# Mutating an antibody against a sulfur carrier protein

The target is the sulfur carrier subunit of molybdopterin synthase from Gammaproteobacteria. The site combines a strand, neighboring loops and a largely nonpolar helical surface.

Target sequence: MIKVFFFAQIREMTGVSSLNVLEKHADIASLIISLSQIGDNWKIAFSSSKLLVAVNHTLVSKNHPLNSGDEVAFFPPVTGG

Starting antibody Fv: VH: QVQLQESGPGLVKPSETLSLTCTVSGFSITSYSVHWVRQAPGKGLEWLGVIYNFGIEIYNTPFTSRLTISVDTSKNQFSLKLSSVTAADTAVYYCAREDGLAFDHWGQGTLVTVSS VL: EIVLTQSPDFQSVTPKEKVTITCRASQSVRSKLHWYQQKPDQSPKLLIKHASTLVSGIPSRFSGSGSGTDFTLTINSLEAEDAATYYCQQTFLHPWTFGQGTKLEIK

Structure prediction before any mutation:
């Protein structure tokens, strides 16, 4: 239903570059709760207040609504390590 | 009591799709996640993928283009489909329940042979 | 992906003796390492979870230790029924992976 992509440090911390989400989620915040259930390293990866997210190539807030067919991408903060 | 039971055809022809069902009882499929694992004859265990009870699928890298795992909550069933099979896909296929990151219950396994 | 390498691949052992099987991970899995026993023609059976937690119903002669990259399964006084293949598994990073197995046989 929704395709999710993980980049850079997020991909490294989880071991996953992409996955499918079958359950409906109202917004990005609810999606993050589900992703955090996968394991401790996922919870850590998604707990940063600096985590960036895009929906259909547009950066959005965690309140952004989700619809079937959306592509979601998670990024770490920009460089500075 | 927790039970998992794999079923499906034991023989599949090369290039066709392998289809298996895992029927579960003794636990709520909304509370636990079920994984698929296989074992080629005389070989070790290979993790194939998972569908989490919160609706997220993850597949082992070599299988991302060929493998589909699904769930039918009304039938207490998990399904596995593996397309374009070859002799290398001959294995015993297991479904296993995850509790706390470990597989605490396994099905009995079902042998699938890929042969002309 | 994380590769788990077990040692030894095979071991012929005498009853009542102590048996040690090792599992080395290619990178840290912290304590997300589990041990399974598989007897011929049977499904794997969980023995130890999270490196060192003995599963309810498993005999106390089994124990696990280690963290990070180096893990050990110990059978303190081997019984004839312990002849089996033993697998370690990491669940720290997807994809989840198993070691290649250690087969124990009775002398």
């Amino acid at each position: 239903m929704i395709k999710v992509f993980f980049f850079a440090q997020i991909r490294e911390m989880t071991g996953v570059s992409s996955l499918n989400v079958l359950e409906k989620h109202a917004d990005i915040a609810s999606l993050i709760i589900s992703l955090s259930q996968i394991g401790d390293n996922w919870k850590i990866a998604f707990s940063s207040s600096k985590l960036l997210v895009a929906v259909n190539h547009t950066l959005v807030s965690k309140n952004h609504p989700l619809n079937s067919g959306d592509e979601v991408a998670f990024f770490p903060p920009v460089t500075g390590g | 009591q927790v039970q998992l039971q794999e079923s499906g055809p034991g023989l599949v022809k090369p290039s066709e799709t392998l289809s298996l069902t895992c029927t579960v009882s003794g636990f709520s499929i909304t509370s636990y996640s079920v994984h698929w694992v296989r074992q080629a004859p005389g070989k070790g265990l290979e993790w194939l993928g998972v569908i989490y009870n919160f609706g997220i699928e993850i597949y082992n890298t070599p299988f991302t283009s060929r493998l589909t795992i699904s769930v039918d909550t009304s039938k207490n069933q998990f399904s596995l489909k593996l397309s374009s099979v070859t002799a290398a896909d001959t294995a015993v296929y297991y479904c296993a329940r995850e509790d706390g990151l470990a597989f605490d219950h396994w099905g009995q396994g079902t042998l699938v042979t890929v042969s002309s | 992906e994380i590769v788990l390498t077990q040692s030894p691949d095979f071991q012929s052992v005498t009853p009542k003796e102590k048996v040690t099987i090792t599992c080395r991970a290619s990178q840290s899995v912290r304590s997300k390492l589990h041990w399974y026993q598989q007897k011929p023609d049977q499904s794997p059976k969980l023995l130890i979870k999270h490196a060192s937690t003995l599963v309810s119903g498993i005999p106390s002669r089994f124990s696990g230790s280690g963290s990070g990259t180096d893990f050990t399964l110990t059978i303190n006084s081997l019984e004839a029924e312990d002849a089996a293949t033993y697998y370690c598994q990491q669940t720290f990073l997807h994809p989840w992976t198993f070691g290649q197995g250690t087969k124990l046989e009775i002398k």

Numbering is sequential along each chain. Antibody residues are marked VH or VL, and unmarked residues are the target's. All structures and outcomes here are predicted, and none is measured.

Initially, CDR-H2 forms backbone hydrogen bonds with Asn20 and Leu22 and covers the nonpolar surface around Leu19 and Ile38. CDR-L3 lies against Thr14, Gly15 and Val16, while CDR-L1 reaches Asp40. Each variant is made from the best design so far, the incumbent, and compared with it.

## 1. VL His94→Met

Q: VL His94, in CDR-L3, rests against Val16. What does methionine do here?

A: The variant ranks better and becomes the incumbent. VL Met94 touches Gly15 as well as Val16, and its backbone hydrogen-bonds with that of Thr14. A flexible, nonpolar side chain may help the loops settle together.

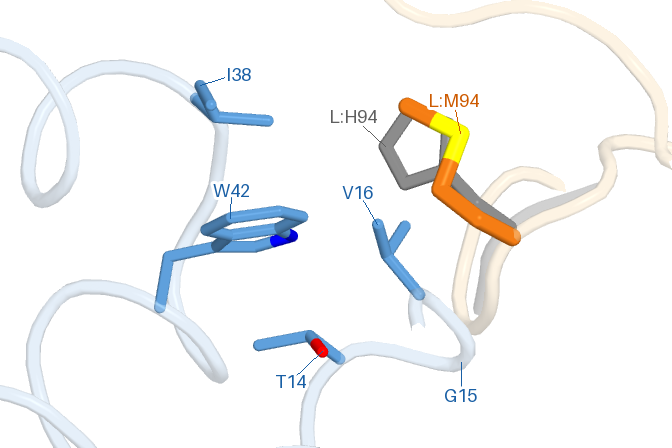
VL His94→Met, with the old side chain gray, the new one orange, and target Thr14, Gly15, Val16, Ile38 and Trp42 blue. Here and below, any dashes link polar atoms that lie close in one sampled model; some don't hold up in repeat predictions, and the text doesn't count them.

## 2. VL Met94→Ser

Q: With VL Met94 lying along Thr14, Gly15 and Val16, how does a small, polar serine compare?

A: It ranks far worse, and the model cannot place the antibody with confidence. Serine is probably too short to cover Val16.

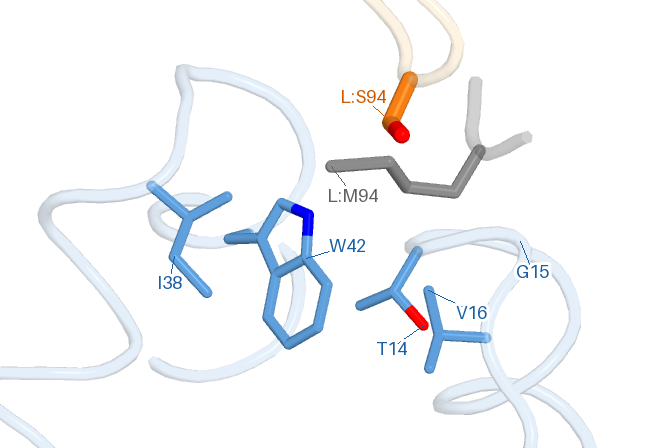
VL Met94→Ser beside target Thr14, Gly15 and Val16.

## 3. VH Ile58→Asn

Q: VH Ile58, in CDR-H2, contacts Leu19 and Trp42. What follows from an amide of similar size?

A: Binding is far less likely, by the model. VH Asn58 still touches Leu19 and hydrogen-bonds to the Ser18 backbone, but the antibody shifts and VH Phe54 leaves Ser34, Gln37 and Ile38. The new bond apparently cannot repay the lost packing.

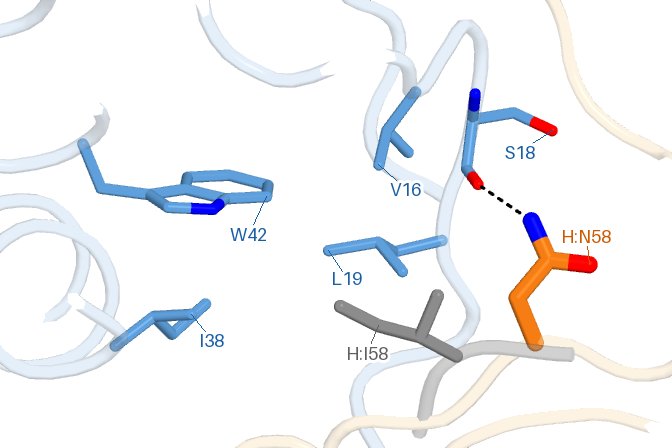
VH Ile58→Asn near target Ser18, Leu19 and Trp42.

## 4. VH Glu57→Leu and VH Ile58→Leu

Q: VH Glu57 touches Asn20 and pairs with its backbone, while VH Ile58 meets Leu19 and Trp42. What if both become leucine?

A: The pair is expected to enhance affinity and is carried forward. VH Leu57 keeps the Asn20 contacts and adds Met1. VH Leu58 keeps Leu19 and trades Trp42 for Val16. Broader nonpolar coverage may explain the gain, though neither mutation can be credited alone.

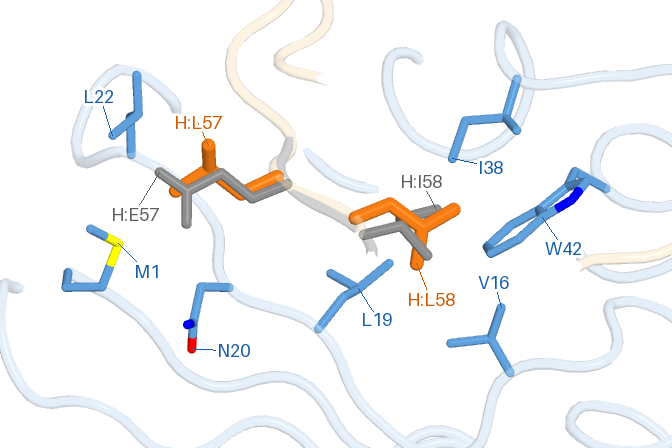
VH Glu57→Leu and VH Ile58→Leu with target Met1, Val16, Leu19 and Asn20.

## 5. VH Leu101→Val and VL Lys32→Asp

Q: VH Leu101, in CDR-H3, grazes Ile38 and Gly39. VL Lys32, in CDR-L1, forms a salt bridge with Asp40. What comes of shortening one and reversing the other's charge?

A: The variant ranks worse. Neither new residue holds a lasting contact with the target. Replacing the salt bridge with a like charge near Asp40 is a plausible cause, although valine may contribute.

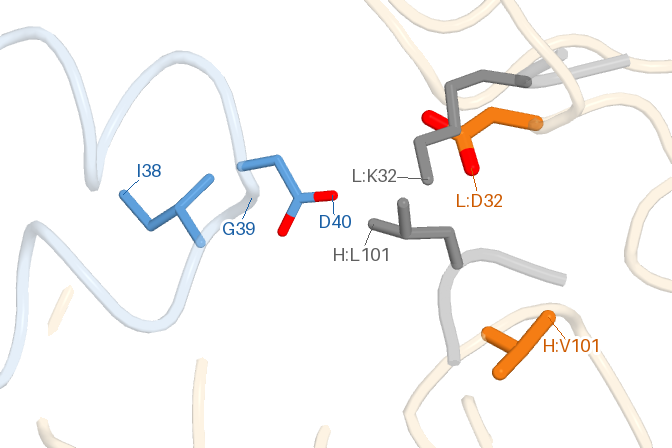
VH Leu101→Val and VL Lys32→Asp near target Ile38, Gly39 and Asp40.

## 6. VH Leu101→Gly

Q: Suppose VH Leu101, skimming Ile38 and Gly39, loses its side chain entirely?

A: The ranking is about the same, and the incumbent stays. Glycine makes no persistent contact, suggesting that the leucine adds little to the interface.

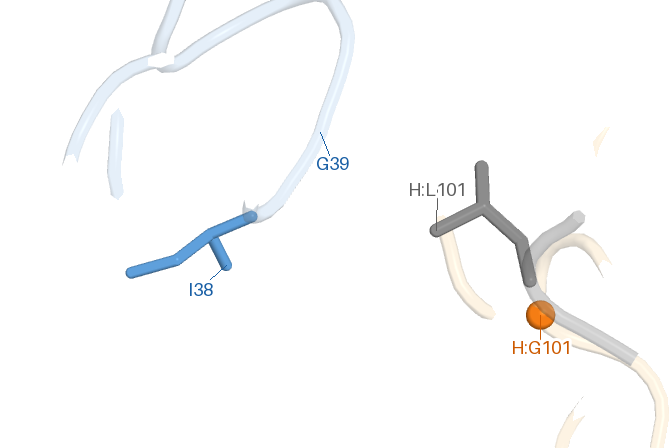
VH Leu101→Gly beside target Ile38 and Gly39.

## 7. VH Tyr52→Phe and VH Asn53→Glu

Q: In CDR-H2, VH Tyr52 leans on Ile38 and VH Asn53 has a backbone hydrogen bond to Lys24. What happens when the former loses its hydroxyl and the latter becomes acidic?

A: This is expected to reduce affinity sharply. Both contacts survive and VH Leu57 gains Leu22, so the contacts do not explain the drop.

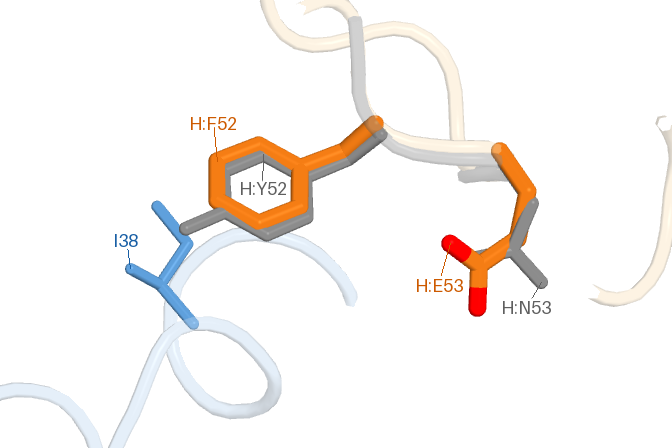
VH Tyr52→Phe and VH Asn53→Glu with target Ile38.

## 8. VL Met94→His

Q: VL Met94 now touches Val16 and bonds with the Thr14 backbone. How does the original histidine fare in this incumbent?

A: It ranks about level, so methionine is retained. VL His94 keeps both contacts and reaches Trp42. Methionine's earlier advantage seems to depend on the surrounding sequence, which has since changed in CDR-H2.

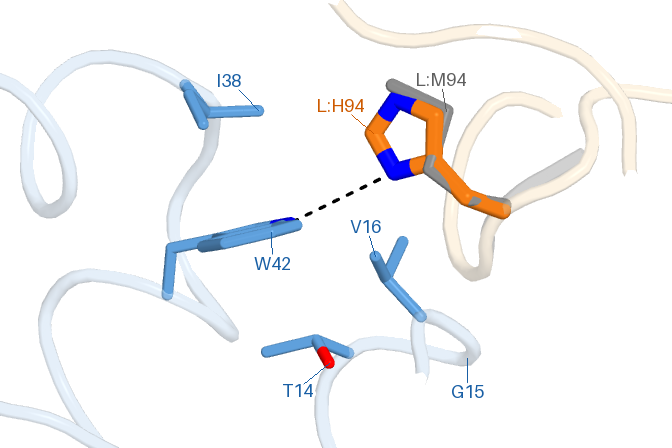
VL Met94→His near target Thr14, Val16 and Trp42.

## 9. VH Gly55→Ile and VL Leu93→Asn

Q: VH Gly55, in CDR-H2, pairs with the Leu22 backbone, and VL Leu93, in CDR-L3, covers Thr14 and Gly15. What do isoleucine and asparagine bring?

A: The variant ranks far worse. VH Ile55 keeps the backbone bond and touches Lys24, but the antibody moves and VH Phe54 loses His25, Ser34 and Gln37. VL Asn93 only brushes Arg11, Gly15 and Ser17. Crowding in CDR-H2, looser CDR-L3 packing or both could be responsible.

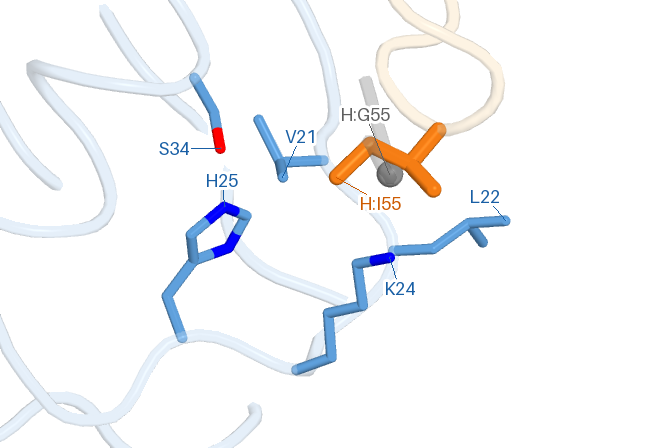
VH Gly55→Ile among target Leu22, Lys24 and His25.

## 10. VH Phe54→Pro and VH Leu57→Arg

Q: VH Phe54, in CDR-H2, lies on Ser34, Gln37 and Ile38, with a backbone hydrogen bond to His25. VH Leu57 contacts Met1 and Asn20. How do proline and arginine compare?

A: The model finds binding far less likely and gives no reliable arrangement of the complex. Proline removes the aromatic ring and constrains the backbone, while arginine adds charge. Either might unsettle the loop.

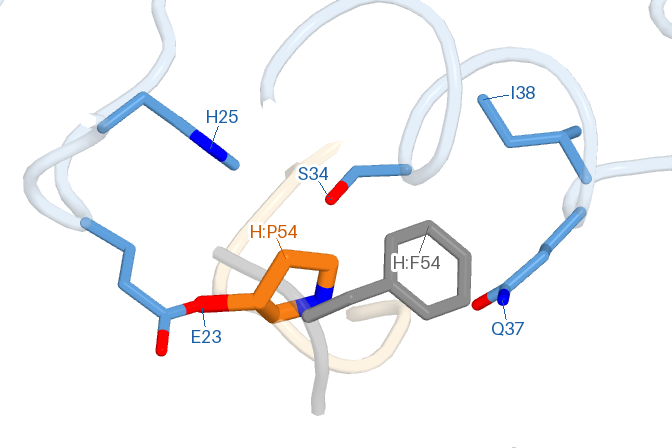
VH Phe54→Pro near target His25, Ser34, Gln37 and Ile38.

## 11. VH Ile51→Phe and VH Leu57→Gln

Q: VH Ile51, in CDR-H2, just reaches Leu22, and VH Leu57 sits against Met1 and Asn20. What if one grows and the other turns polar?

A: Together they rank far worse. Both new residues contact Leu22, and VH Gln57 keeps Asn20 but loses Met1. That loss, or strain from the larger ring, may outweigh the added packing.

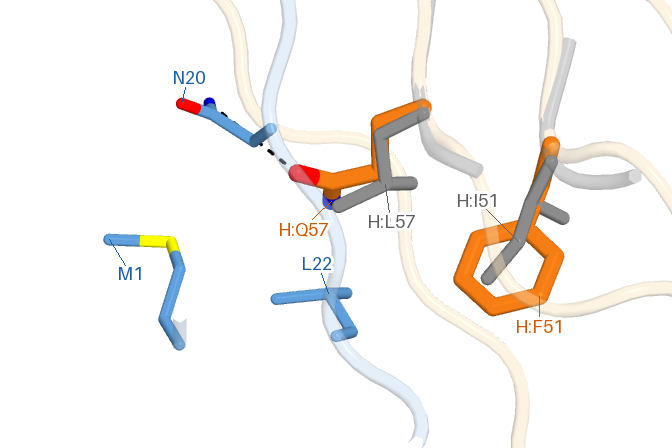
VH Ile51→Phe and VH Leu57→Gln with target Met1, Asn20 and Leu22.

## 12. VH Leu58→Phe and VL Met94→Gln

Q: VH Leu58 touches Val16 and Leu19, while VL Met94 meets Val16 and the Thr14 backbone. How does this patch respond to a ring and an amide?

A: A large reduction in affinity is expected, and the antibody's placement becomes uncertain. Phenylalanine may be too bulky, or glutamine poorly matched to Val16, but their effects cannot be separated.

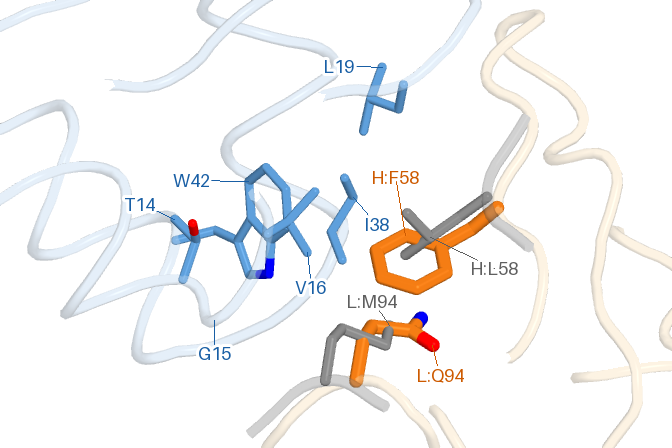
VH Leu58→Phe and VL Met94→Gln around target Thr14, Val16 and Leu19.

## 13. VL Met94→Ala and VL Trp96→Tyr

Q: VL Met94 contacts Thr14 and Val16, whereas VL Trp96, also in CDR-L3, has no stable target contact. What happens when both shrink?

A: The variant ranks far worse, with no dependable binding geometry. Alanine may fall short of Val16, as suspected for serine, though the tryptophan could also support the loop.

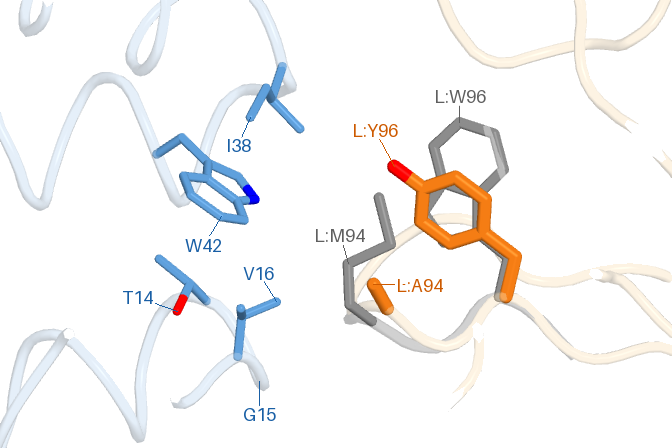
VL Met94→Ala and VL Trp96→Tyr, overlaid on the incumbent's pose, near target Thr14, Val16 and Trp42.

## 14. VH Ser33→His and VH Asn53→Tyr

Q: VH Ser33, in CDR-H1, makes no lasting target contact, and VH Asn53 has its backbone bond to Lys24. What do rings at both positions do?

A: This variant ranks better and becomes the incumbent. VH His33 still lacks a regular contact, and VH Tyr53 keeps the same bond. The contacts reveal neither why it improves nor which mutation matters.

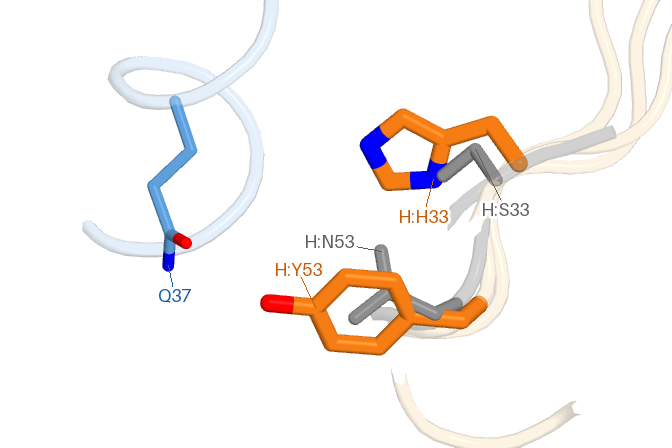
VH Ser33→His and VH Asn53→Tyr with target Gln37.

## 15. VH Ile56→Thr and VL Phe92→Asn

Q: VH Ile56, in CDR-H2, nestles among Leu19, Ser34, Leu35 and Ile38. VL Phe92, in CDR-L3, has a backbone hydrogen bond to Asn41. How do smaller, polar residues fare?

A: They make binding far less likely, by the model. VL Asn92 preserves its bond, but VH Thr56 retains only Leu19, and CDR-H2 also loses Met1, Lys24 and His25. An underfilled hydrophobic pocket is the likeliest reading, though the threonine is not tested alone.

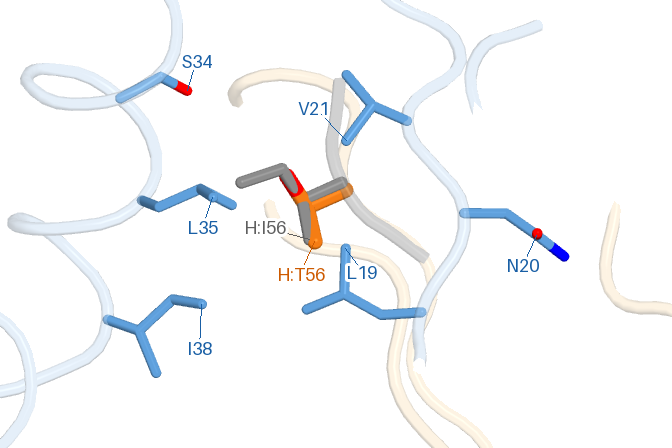
VH Ile56→Thr among target Leu19, Ser34, Leu35 and Ile38.

## 16. VH Phe54→Ile

Q: VH Phe54 spans Ser34, Gln37 and Ile38 and bonds to His25. What does another hydrophobic residue, isoleucine, do there?

A: It ranks far worse, and no trustworthy pose emerges. Hydrophobicity alone seems insufficient: the helix may need the ring's reach and flat face.

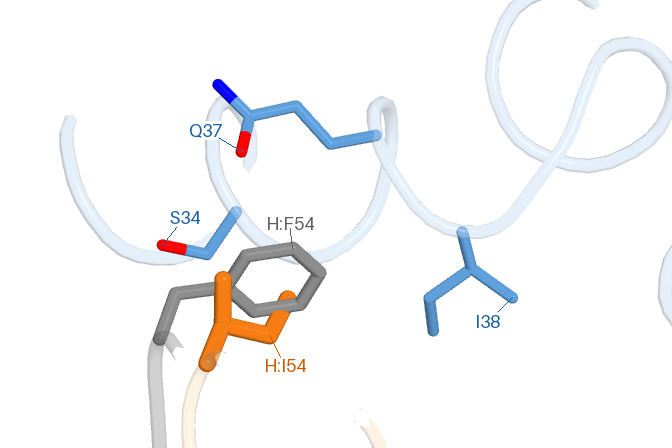
VH Phe54→Ile beside target Ser34, Gln37 and Ile38.

## 17. VH Phe54→Leu and VH Leu57→His

Q: What if leucine replaces VH Phe54 against Ser34, Gln37 and Ile38, while histidine replaces VH Leu57 beside Met1 and Asn20?

A: The pair is expected to reduce affinity greatly, and the model leaves the complex unresolved. This fits a need for the ring of VH Phe54, but histidine may share the blame.

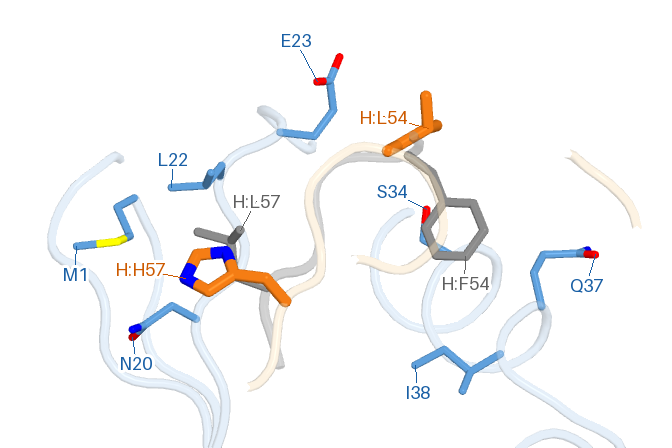
VH Phe54→Leu and VH Leu57→His with target Met1, Asn20, Ser34, Gln37 and Ile38.

## 18. VH Gly55→Asp

Q: VH Gly55 meets Leu22 backbone to backbone. What follows from adding a short acidic side chain?

A: The variant ranks far worse. VH Asp55 keeps that bond, packs against Leu22 and hydrogen-bonds to His25, yet VH Phe54 loses His25, Ser34 and Gln37. The same losses accompany VH Ile55, suggesting that a side chain here displaces its aromatic neighbor.

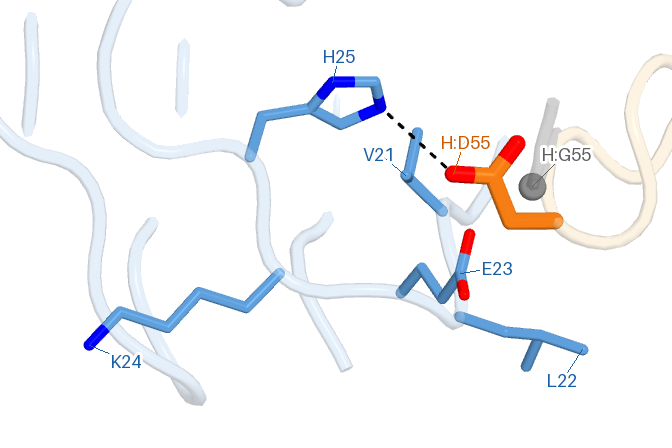
VH Gly55→Asp near target Leu22, Lys24 and His25.

## What this target wants

The overall best is variant 14, which ranks far better than the start and has a confidently predicted interface. It carries VH Ser33→His, VH Asn53→Tyr, VH Glu57→Leu, VH Ile58→Leu and VL His94→Met.

Final sequence: VH: QVQLQESGPGLVKPSETLSLTCTVSGFSITSYHVHWVRQAPGKGLEWLGVIYYFGILLYNTPFTSRLTISVDTSKNQFSLKLSSVTAADTAVYYCAREDGLAFDHWGQGTLVTVSS VL: EIVLTQSPDFQSVTPKEKVTITCRASQSVRSKLHWYQQKPDQSPKLLIKHASTLVSGIPSRFSGSGSGTDFTLTINSLEAEDAATYYCQQTFLMPWTFGQGTKLEIK

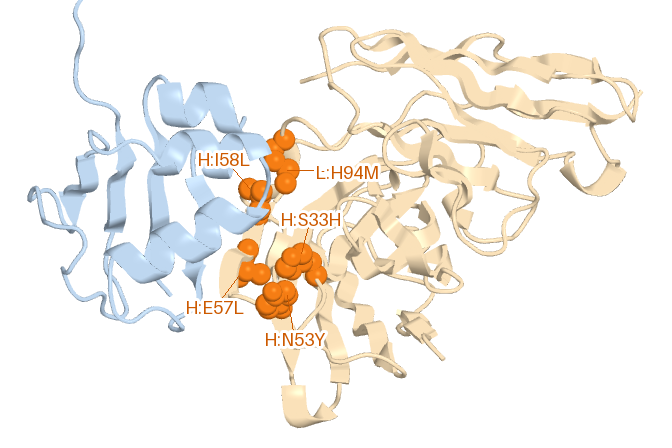
The final complex, with the target pale blue, the antibody pale orange and side chains that differ from the start as orange spheres.

The predictions favor a CDR-H2 that pairs with the backbone of Asn20 and Leu22 while covering the adjoining nonpolar surface. That means an aromatic ring at VH 54, glycine at VH 55 and aliphatic side chains at VH 56 to 58, with VH Tyr52 against Ile38. The evidence for VH 56 and 57 comes only from paired mutations, as does the unexplained benefit of VH His33 with VH Tyr53.

In the light chain, they favor methionine or histidine at VL 94 against Val16 and, less certainly, leucine at VL 93 and a positive charge at VL 32 facing Asp40. The side chain at VH 101 appears dispensable.

They disfavor shrinking VL 94, making VH 58 polar, removing the ring at VH 54 or adding a side chain at VH 55. A new hydrogen bond looks like a poor trade when VH Phe54 loses its packing against the helix.